# A nanobody against a Pelagibacterium SnoaL-like protein

The starting design was a 120-residue nanobody, modelled with its CDR3 loop lying along the N-terminal strand of a SnoaL-like domain-containing protein from Pelagibacterium. All structures and binding effects described here were computed rather than measured.

Target sequence: MKTKITLSGECGNSPKNAFAEKVAVAVLTSDAEMLTQTLTGDCVVAFPDGREARGVEAALAAIAELGAAPEALTITHAITHGRVGAVNGTLVRAGKSVGFAFFLDFKNAKADSIAAIRLYRD

Starting nanobody: QVKLQQSGGGLVQPGGSLRLSCAASESFPIIESDGWYRQAPGNQRELVATIRGSGITNYADSVKGRFTISRDNAKNTVYLQMNNLEPGDTAVYYCNLFVWRTPRIYELYWGQGTQVTVSS

Computed backbone of the complex, before any changes:
Amino acid sequence: MKTKITLSGECGNSPKNAFAEKVAVAVLTSDAEMLTQTLTGDCVVAFPDGREARGVEAALAAIAELGAAPEALTITHAITHGRVGAVNGTLVRAGKSVGFAFFLDFKNAKADSIAAIRLYRD
Amino acid sequence: QVKLQQSGGGLVQPGGSLRLSCAASESFPIIESDGWYRQAPGNQRELVATIRGSGITNYADSVKGRFTISRDNAKNTVYLQMNNLEPGDTAVYYCNLFVWRTPRIYELYWGQGTQVTVSS
Repeated sequence: MKTKITLSGECGNSPKNAFAEKVAVAVLTSDAEMLTQTLTGDCVVAFPDGREARGVEAALAAIAELGAAPEALTITHAITHGRVGAVNGTLVRAGKSVGFAFFLDFKNAKADSIAAIRLYRD
Repeated sequence: QVKLQQSGGGLVQPGGSLRLSCAASESFPIIESDGWYRQAPGNQRELVATIRGSGITNYADSVKGRFTISRDNAKNTVYLQMNNLEPGDTAVYYCNLFVWRTPRIYELYWGQGTQVTVSS
């Protein structure tokens, strides 16, 4: 099975923007290694249906429940400012295109770990 | 079309060894990572091991010291050497591969799965 991932093309000069983009990709592809290295132990992940997962293990399980790996994933924008990041794009599952957005809270201004994720989806 | 062909699974007694193989149908100049995952019935798929294009490896705590991931670039193949197997290692094992096509586009591939069964 294959997922085609198209990045924004706008993150080359900003390591923080590139990091936010990679986190969004990791969530949507269930990249457990990336997420385990990135999420803080007390992280909170919030989903469009109102569920919240607290802690890395719960977050990984809930992220896995988002569904089958997409056929395609396109990041439109990935931006950061201070301790906040935002990423949006589209994904295709079962031939249906759906828009998404993430807001990310970094642990600190270095943007090397994620304390919170909030997912929005059409 | 890139395909990942898995092999090397099967039935083994506790304490035994197996080597899983995952051969890509094409070579790739830029590999982000290869990984091995496993899924037992009724459970979520869990990470077992990864190897970056750089050669850096990472392992789940439950398999450290028993399992070794490696890559043979000449054969486009990633391996999982599994030693001292336990009944809790029984699962379907999947390989995956992240590769870059351009600096902006990369692709994720999954293998078909290989059954590993550890029973007395």

Residues are numbered sequentially along each chain, without an antibody numbering scheme.

In CDR3, Arg104, Tyr106 and Leu108 formed main-chain hydrogen bonds with the target's Leu7, Ile5 and Thr3, respectively, and framework residue Trp110 continued the pairing to target Met1. Between them, the binder's Ile105 rested on target Lys4 and Thr6, while its Glu107 and Tyr109 met target Lys2. A second patch centred on Glu33 in a target helix, which touched framework residue Leu47 and the CDR2 residues Thr50 and Arg52.

Each step changed the best design so far, the incumbent, and was judged against it.

## CDR3 and its surroundings

The first substitution, R104W, was predicted to reduce affinity for the target. Arg104 had lain against target Leu7 and Gly9, with its side chain hydrogen bonding to the Leu7 backbone. The tryptophan variant could not be placed reliably, so its contacts were unknown. A rigid, bulky ring may have suited this loop less well than a flexible chain.

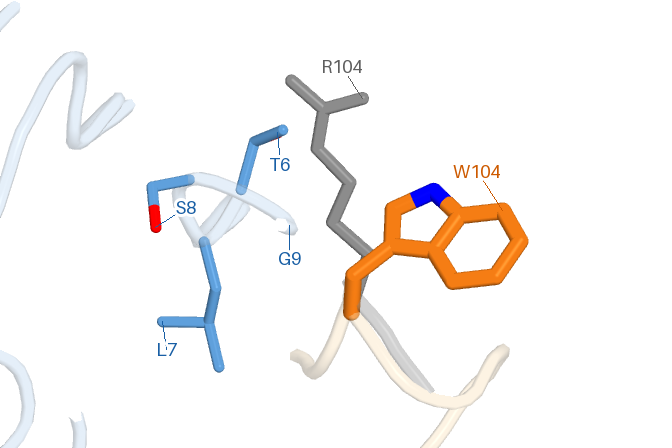
R104W beside target Thr6, Leu7, Ser8 and Gly9, with the old side chain in gray, the new one in orange and target residues in blue. These views use one predicted model apiece and draw its polar contacts as dashes; the text follows the consensus of the predictions, so the two can differ.

Under F98R/I105V, the modelled interface became stronger. Phe98 had only grazed target Ile5, Thr29 and Asp31, whereas arginine formed a salt bridge with Asp31 and hydrogen bonded to the side chain and backbone of Thr29. Val105 still touched target Lys4 but no longer Thr6, and the binder's Tyr106 traded target Leu7 for Val25. Matching a positive charge to an acidic loop seemed the likelier benefit, though this step did not separate the changes. Both entered the incumbent.

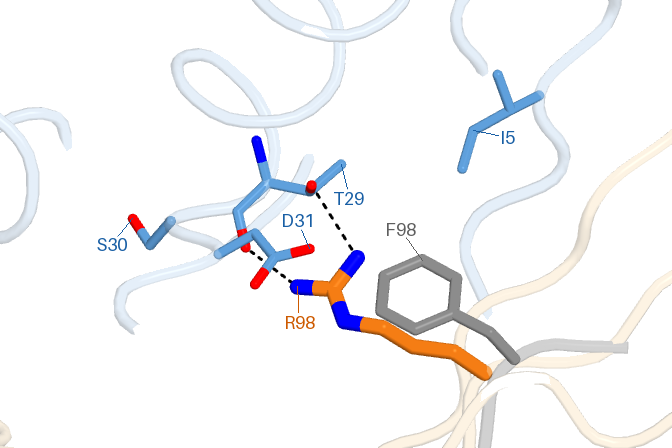
F98R with target Ile5, Thr29, Ser30 and Asp31.

Binding was next computed for Y109R, which hurt it. Tyr109 had rested against target Lys2. Arginine kept that contact but brought a positive charge close to the lysine's own, and the repulsion probably outweighed a new contact between the binder's Asn58 and target Glu33. Tyrosine stayed.

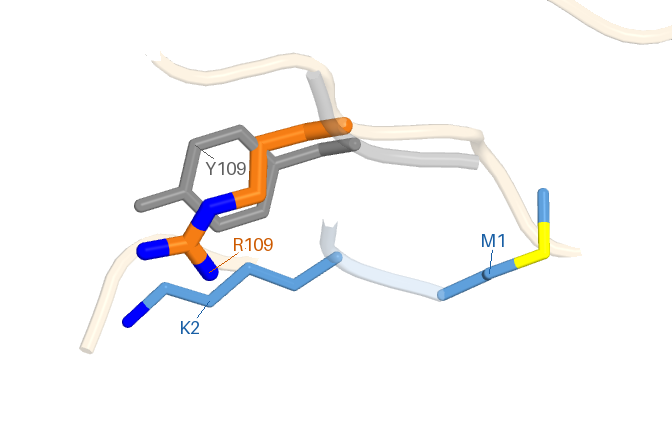
Y109R with target Met1 and Lys2.

The T50I/Y106R variant lost predicted affinity and was dropped. Thr50 had hydrogen bonded to target Glu33, which isoleucine, lacking a hydroxyl, hardly reached. Arg106 preserved the backbone pairing and packing with target Ile5 but lost the tyrosine's contact with Val25. Nearby, the binder's Arg98 gave up its hydrogen bonds to target Thr29. Either change could have been responsible.

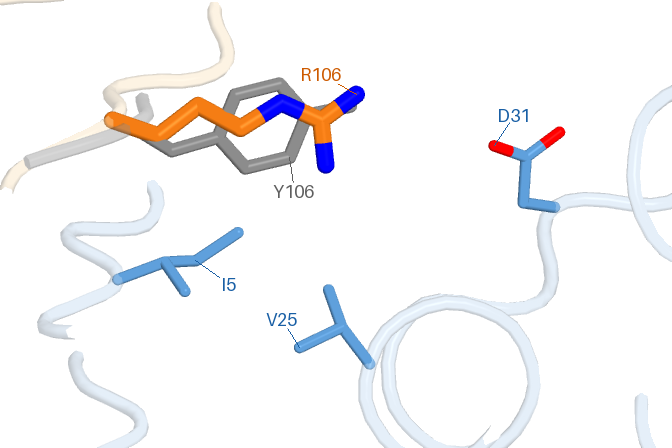
Y106R with target Ile5, Val25 and Asp31.

The N58H/L108I substitutions were about neutral for predicted affinity, leaving the incumbent in place. His58 leaned on target Glu33, which the asparagine had only brushed. Ile108 retained the main-chain bond to target Thr3 and the contact with Thr29, while shifting its other packing from Thr3 to Ile5. These may have been minor adjustments, or their effects may have cancelled.

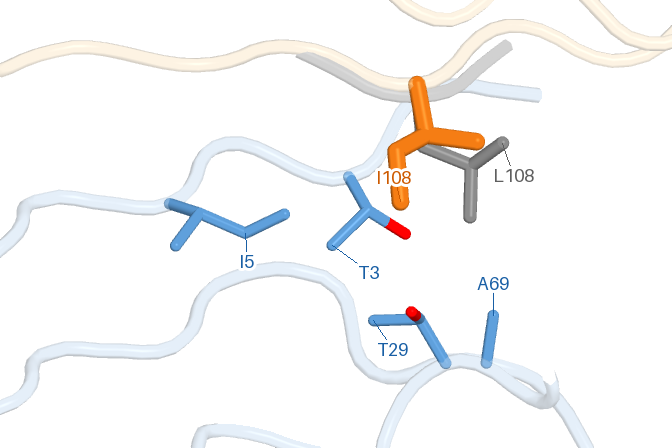
L108I among target Thr3, Ile5, Thr29 and Ala69.

With L108V, the interface was predicted to become much stronger, and this variant became the incumbent. Valine kept the backbone bond to target Thr3 and still touched Thr29, but shed leucine's packing against Thr3. The gains appeared elsewhere: framework residue Tyr37 now hydrogen bonded to the backbone of target Ser30 and Ala32. A shorter side chain may have let the nanobody settle closer, even though the binder's Glu32 ended up near the similarly charged target Asp31.

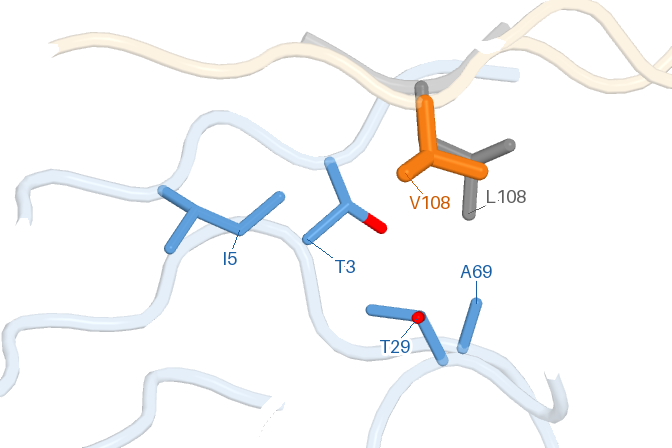
L108V among target Thr3, Ile5, Thr29 and Ala69.

## The arginines and the middle of the paired strand

The calculations then turned to R52D/R98P, which hurt predicted binding badly. Arg52 had formed a salt bridge with target Glu33, and Arg98 with target Asp31, but neither replacement held a lasting contact. The hydrogen bonds from the binder's Tyr37 vanished too, and extra CDR3 packing along the target strand did not compensate. Aspartate offered an acid to an acidic patch, while proline may also have strained the base of CDR3. Neither was kept.

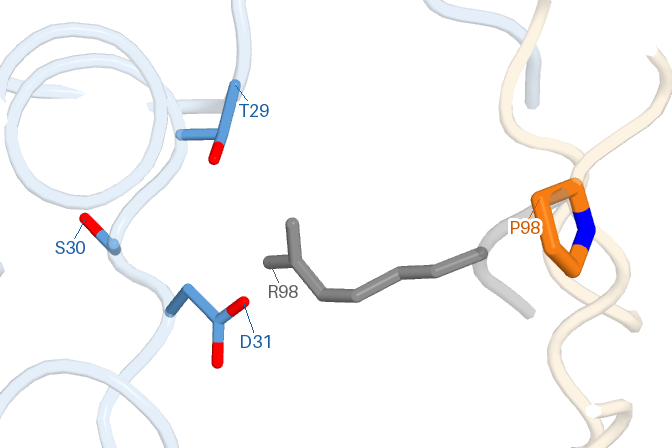
R98P with target Thr29, Ser30 and Asp31.

The R104L variant roughly kept its predicted affinity and did not displace the incumbent. Arg104 had been touching target Thr6, Leu7 and Gly9 and hydrogen bonding to the backbone of Leu7 and Ser8. Leucine retained only the main-chain pairing with Leu7 and the contact with Gly9. This suggested that the arginine's side-chain bonds added little, and that tryptophan's earlier trouble came from its bulk or shape.

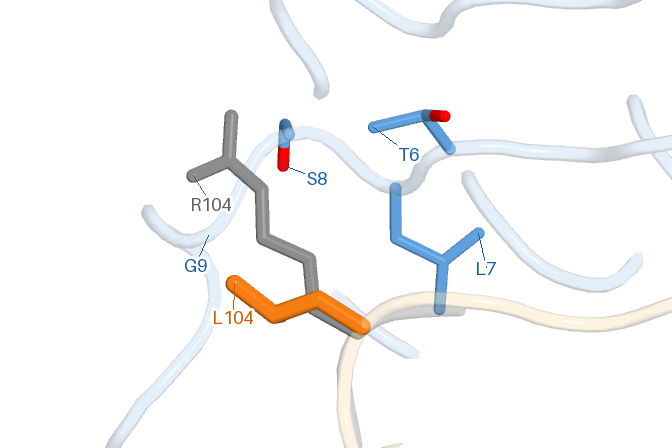
R104L beside target Thr6, Leu7, Ser8 and Gly9.

The R98A substitution sharply reduced computed affinity and was discarded. Alanine made no stable contact, forfeiting the salt bridge to target Asp31 and the hydrogen bonds to Thr29. The binder's Tyr37 again let go of target Ser30 and Ala32. As a lone change, this showed how much the modelled interface relied on Arg98, which may also have held the neighbouring framework against the target.

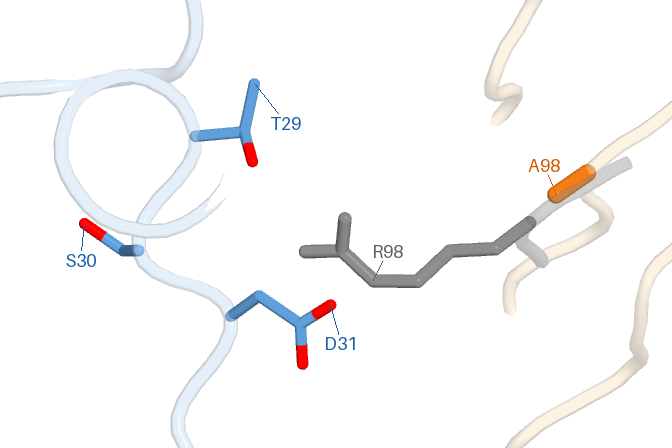
R98A with target Thr29, Ser30 and Asp31.

Under Y106D/E107T, the interface was expected to become far weaker, and the incumbent stood. Tyr106 had covered target Ile5 and Val25, and Glu107 had formed a salt bridge with target Lys2. No dependable arrangement emerged for the variant, so new contacts could not explain the result. Placing an acid on a hydrophobic patch and removing the lysine's charge partner were both plausible costs.

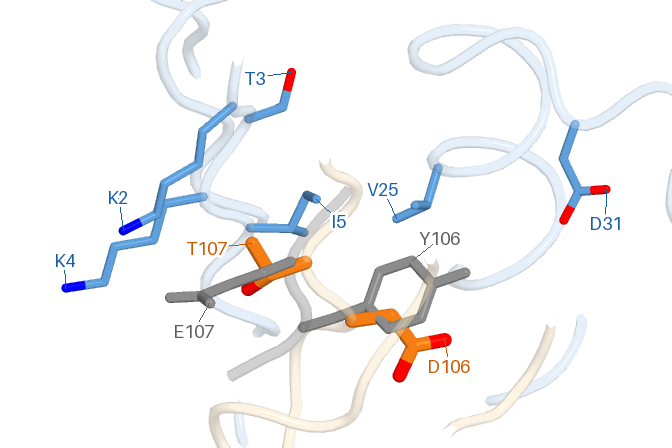
Y106D/E107T laid onto the earlier design's pose, with target Lys2, Thr3, Lys4, Ile5, Val25 and Asp31.

Binding was modelled for R98M/Y106L, which hurt it severely. Methionine, long but uncharged, only skimmed target Asp31 and replaced none of the arginine's polar bonds. Leu106 held on to target Ile5 but fell short of Val25, and the binder's Tyr37 lost its hydrogen bonds. Given the alanine result, losing Arg98 could have been enough, so the leucine's share remained uncertain. Both changes were set aside.

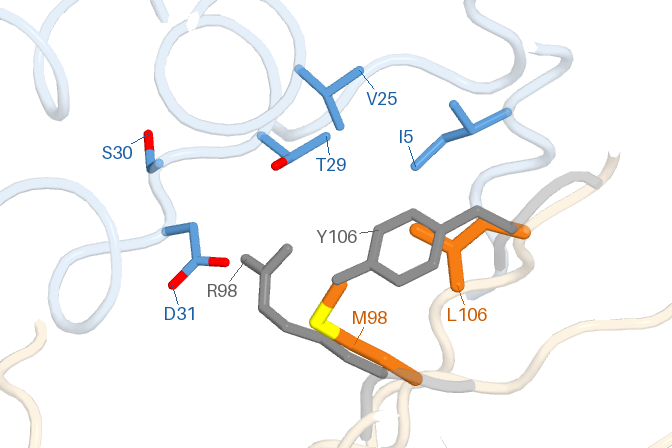
R98M/Y106L with target Ile5, Val25, Thr29, Ser30 and Asp31.

## CDR2 and the target's Glu33

The N58F variant gained predicted affinity and became the incumbent. By this stage Asn58 had been hydrogen bonding to target Glu33, and phenylalanine exchanged that bond for packing against the same residue. Framework residue Gln44 also reached target Ala64, and the binder's Glu32 no longer sat close to target Asp31. Broader packing and less repulsion probably repaid the lost hydrogen bond.

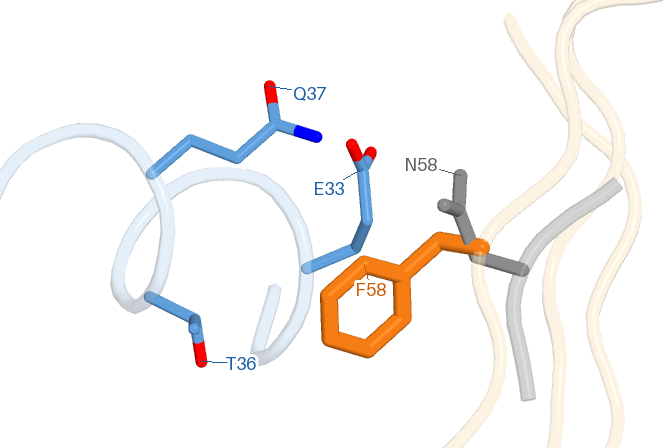
N58F with target Glu33, Thr36 and Gln37.

The R52W substitution greatly reduced modelled affinity and was not retained. Tryptophan lay against target Glu33 but could not reproduce the arginine's salt bridge. The binder's Tyr37 also lost its bond to target Ser30, and its Glu32 moved back near target Asp31, suggesting that the large ring disturbed the wider fit.

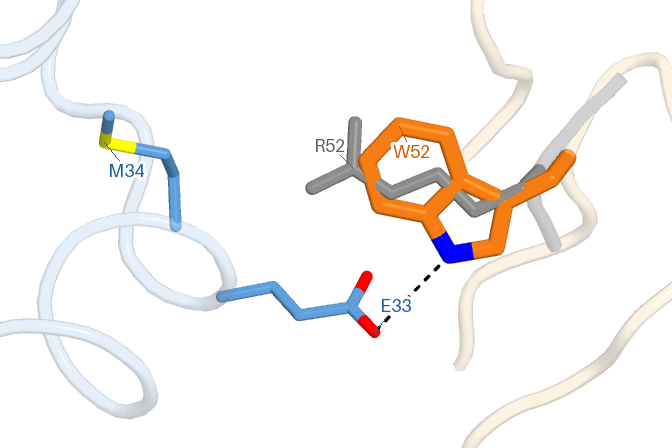
R52W with target Glu33 and Met34.

Under R52Y, the predicted interface became weaker, so arginine remained. Tyrosine likewise replaced the salt bridge to target Glu33 with packing, but without the knock-on changes seen for tryptophan, which may explain the smaller loss. Together, these steps suggested that an aromatic surface was a poor substitute for positive charge here.

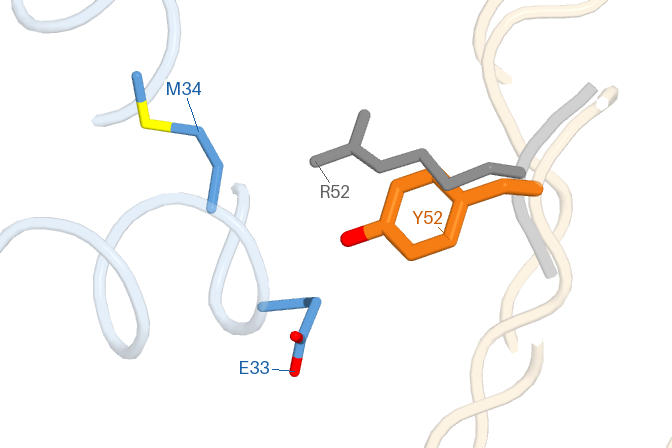
R52Y with target Glu33 and Met34.

Binding was computed for T50A, which neither helped nor hurt appreciably. In the incumbent, Thr50 touched target Glu33 without the hydrogen bond it had made at the start, and alanine supplied similar contact. The hydroxyl therefore seemed dispensable in this pose, although threonine was carried forward.

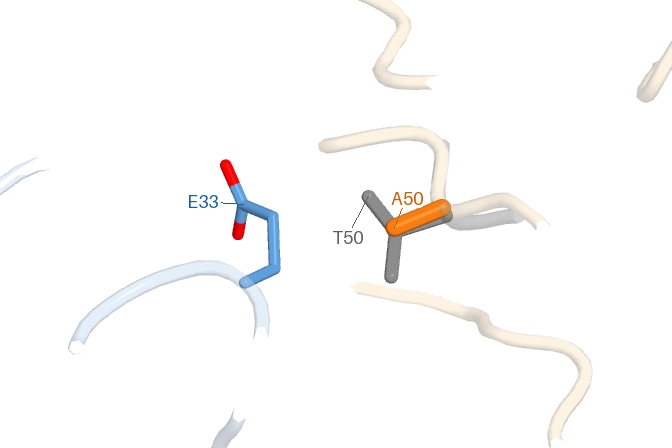
T50A next to target Glu33.

## CDR3 beside the target's Thr29

The V108T variant lost affinity in the prediction, and valine stayed. Threonine preserved both the backbone bond to target Thr3 and the packing against Thr29, so the local contacts did not explain the decline, although the binder's Gln44 did lose touch with target Ala64. Threonine has nearly valine's shape, with a hydroxyl in place of a methyl group, and sheltering that polar group from water may have been costly.

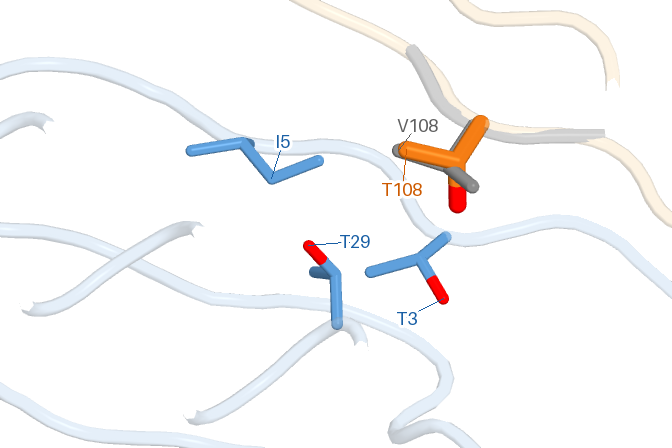
V108T among target Thr3, Ile5 and Thr29.

## The whole interface

The best design overall carried N58F/F98R/I105V/L108V. It was predicted to bind far better than the starting nanobody, and its interface was modelled with confidence.

Final nanobody: QVKLQQSGGGLVQPGGSLRLSCAASESFPIIESDGWYRQAPGNQRELVATIRGSGITFYADSVKGRFTISRDNAKNTVYLQMNNLEPGDTAVYYCNLRVWRTPRVYEVYWGQGTQVTVSS

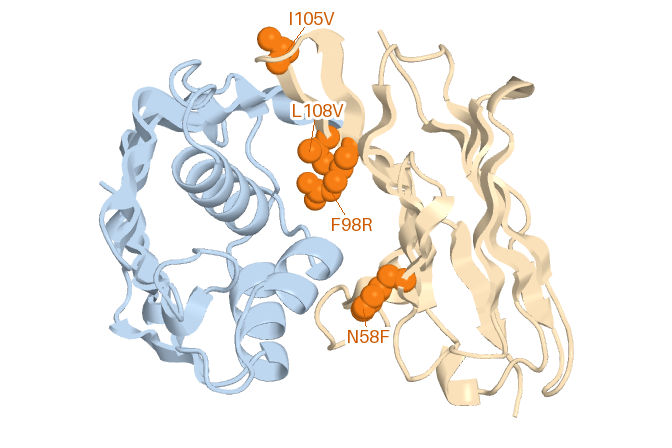
The final complex, with the target in pale blue, the binder in pale orange and side chains that differ from the start as orange spheres.

The predictions favored a CDR3 that paired backbone to backbone with the target from Met1 to Leu7. Along that stretch, binder position 108 did best with small, nonpolar valine, ahead of the larger leucine and the polar threonine. Tyr106 covered target Ile5 and Val25, and Glu107 complemented target Lys2, though neither was changed alone. There was more freedom at binder position 104, which accepted leucine, and at CDR2 position 50, which accepted alanine.

Beside the strand, the predictions favored positive partners for the target's acids: Arg98 for Asp31 and Arg52 for Glu33. Phenylalanine at binder position 58 added packing against Glu33, and framework residue Tyr37 bonded to the target backbone at Ser30 and Ala32. The choices to avoid, by these calculations, were removing the charge from Arg52 or Arg98, putting a bulky ring at position 104, and setting a positive side chain at position 109 beside the target's Lys2.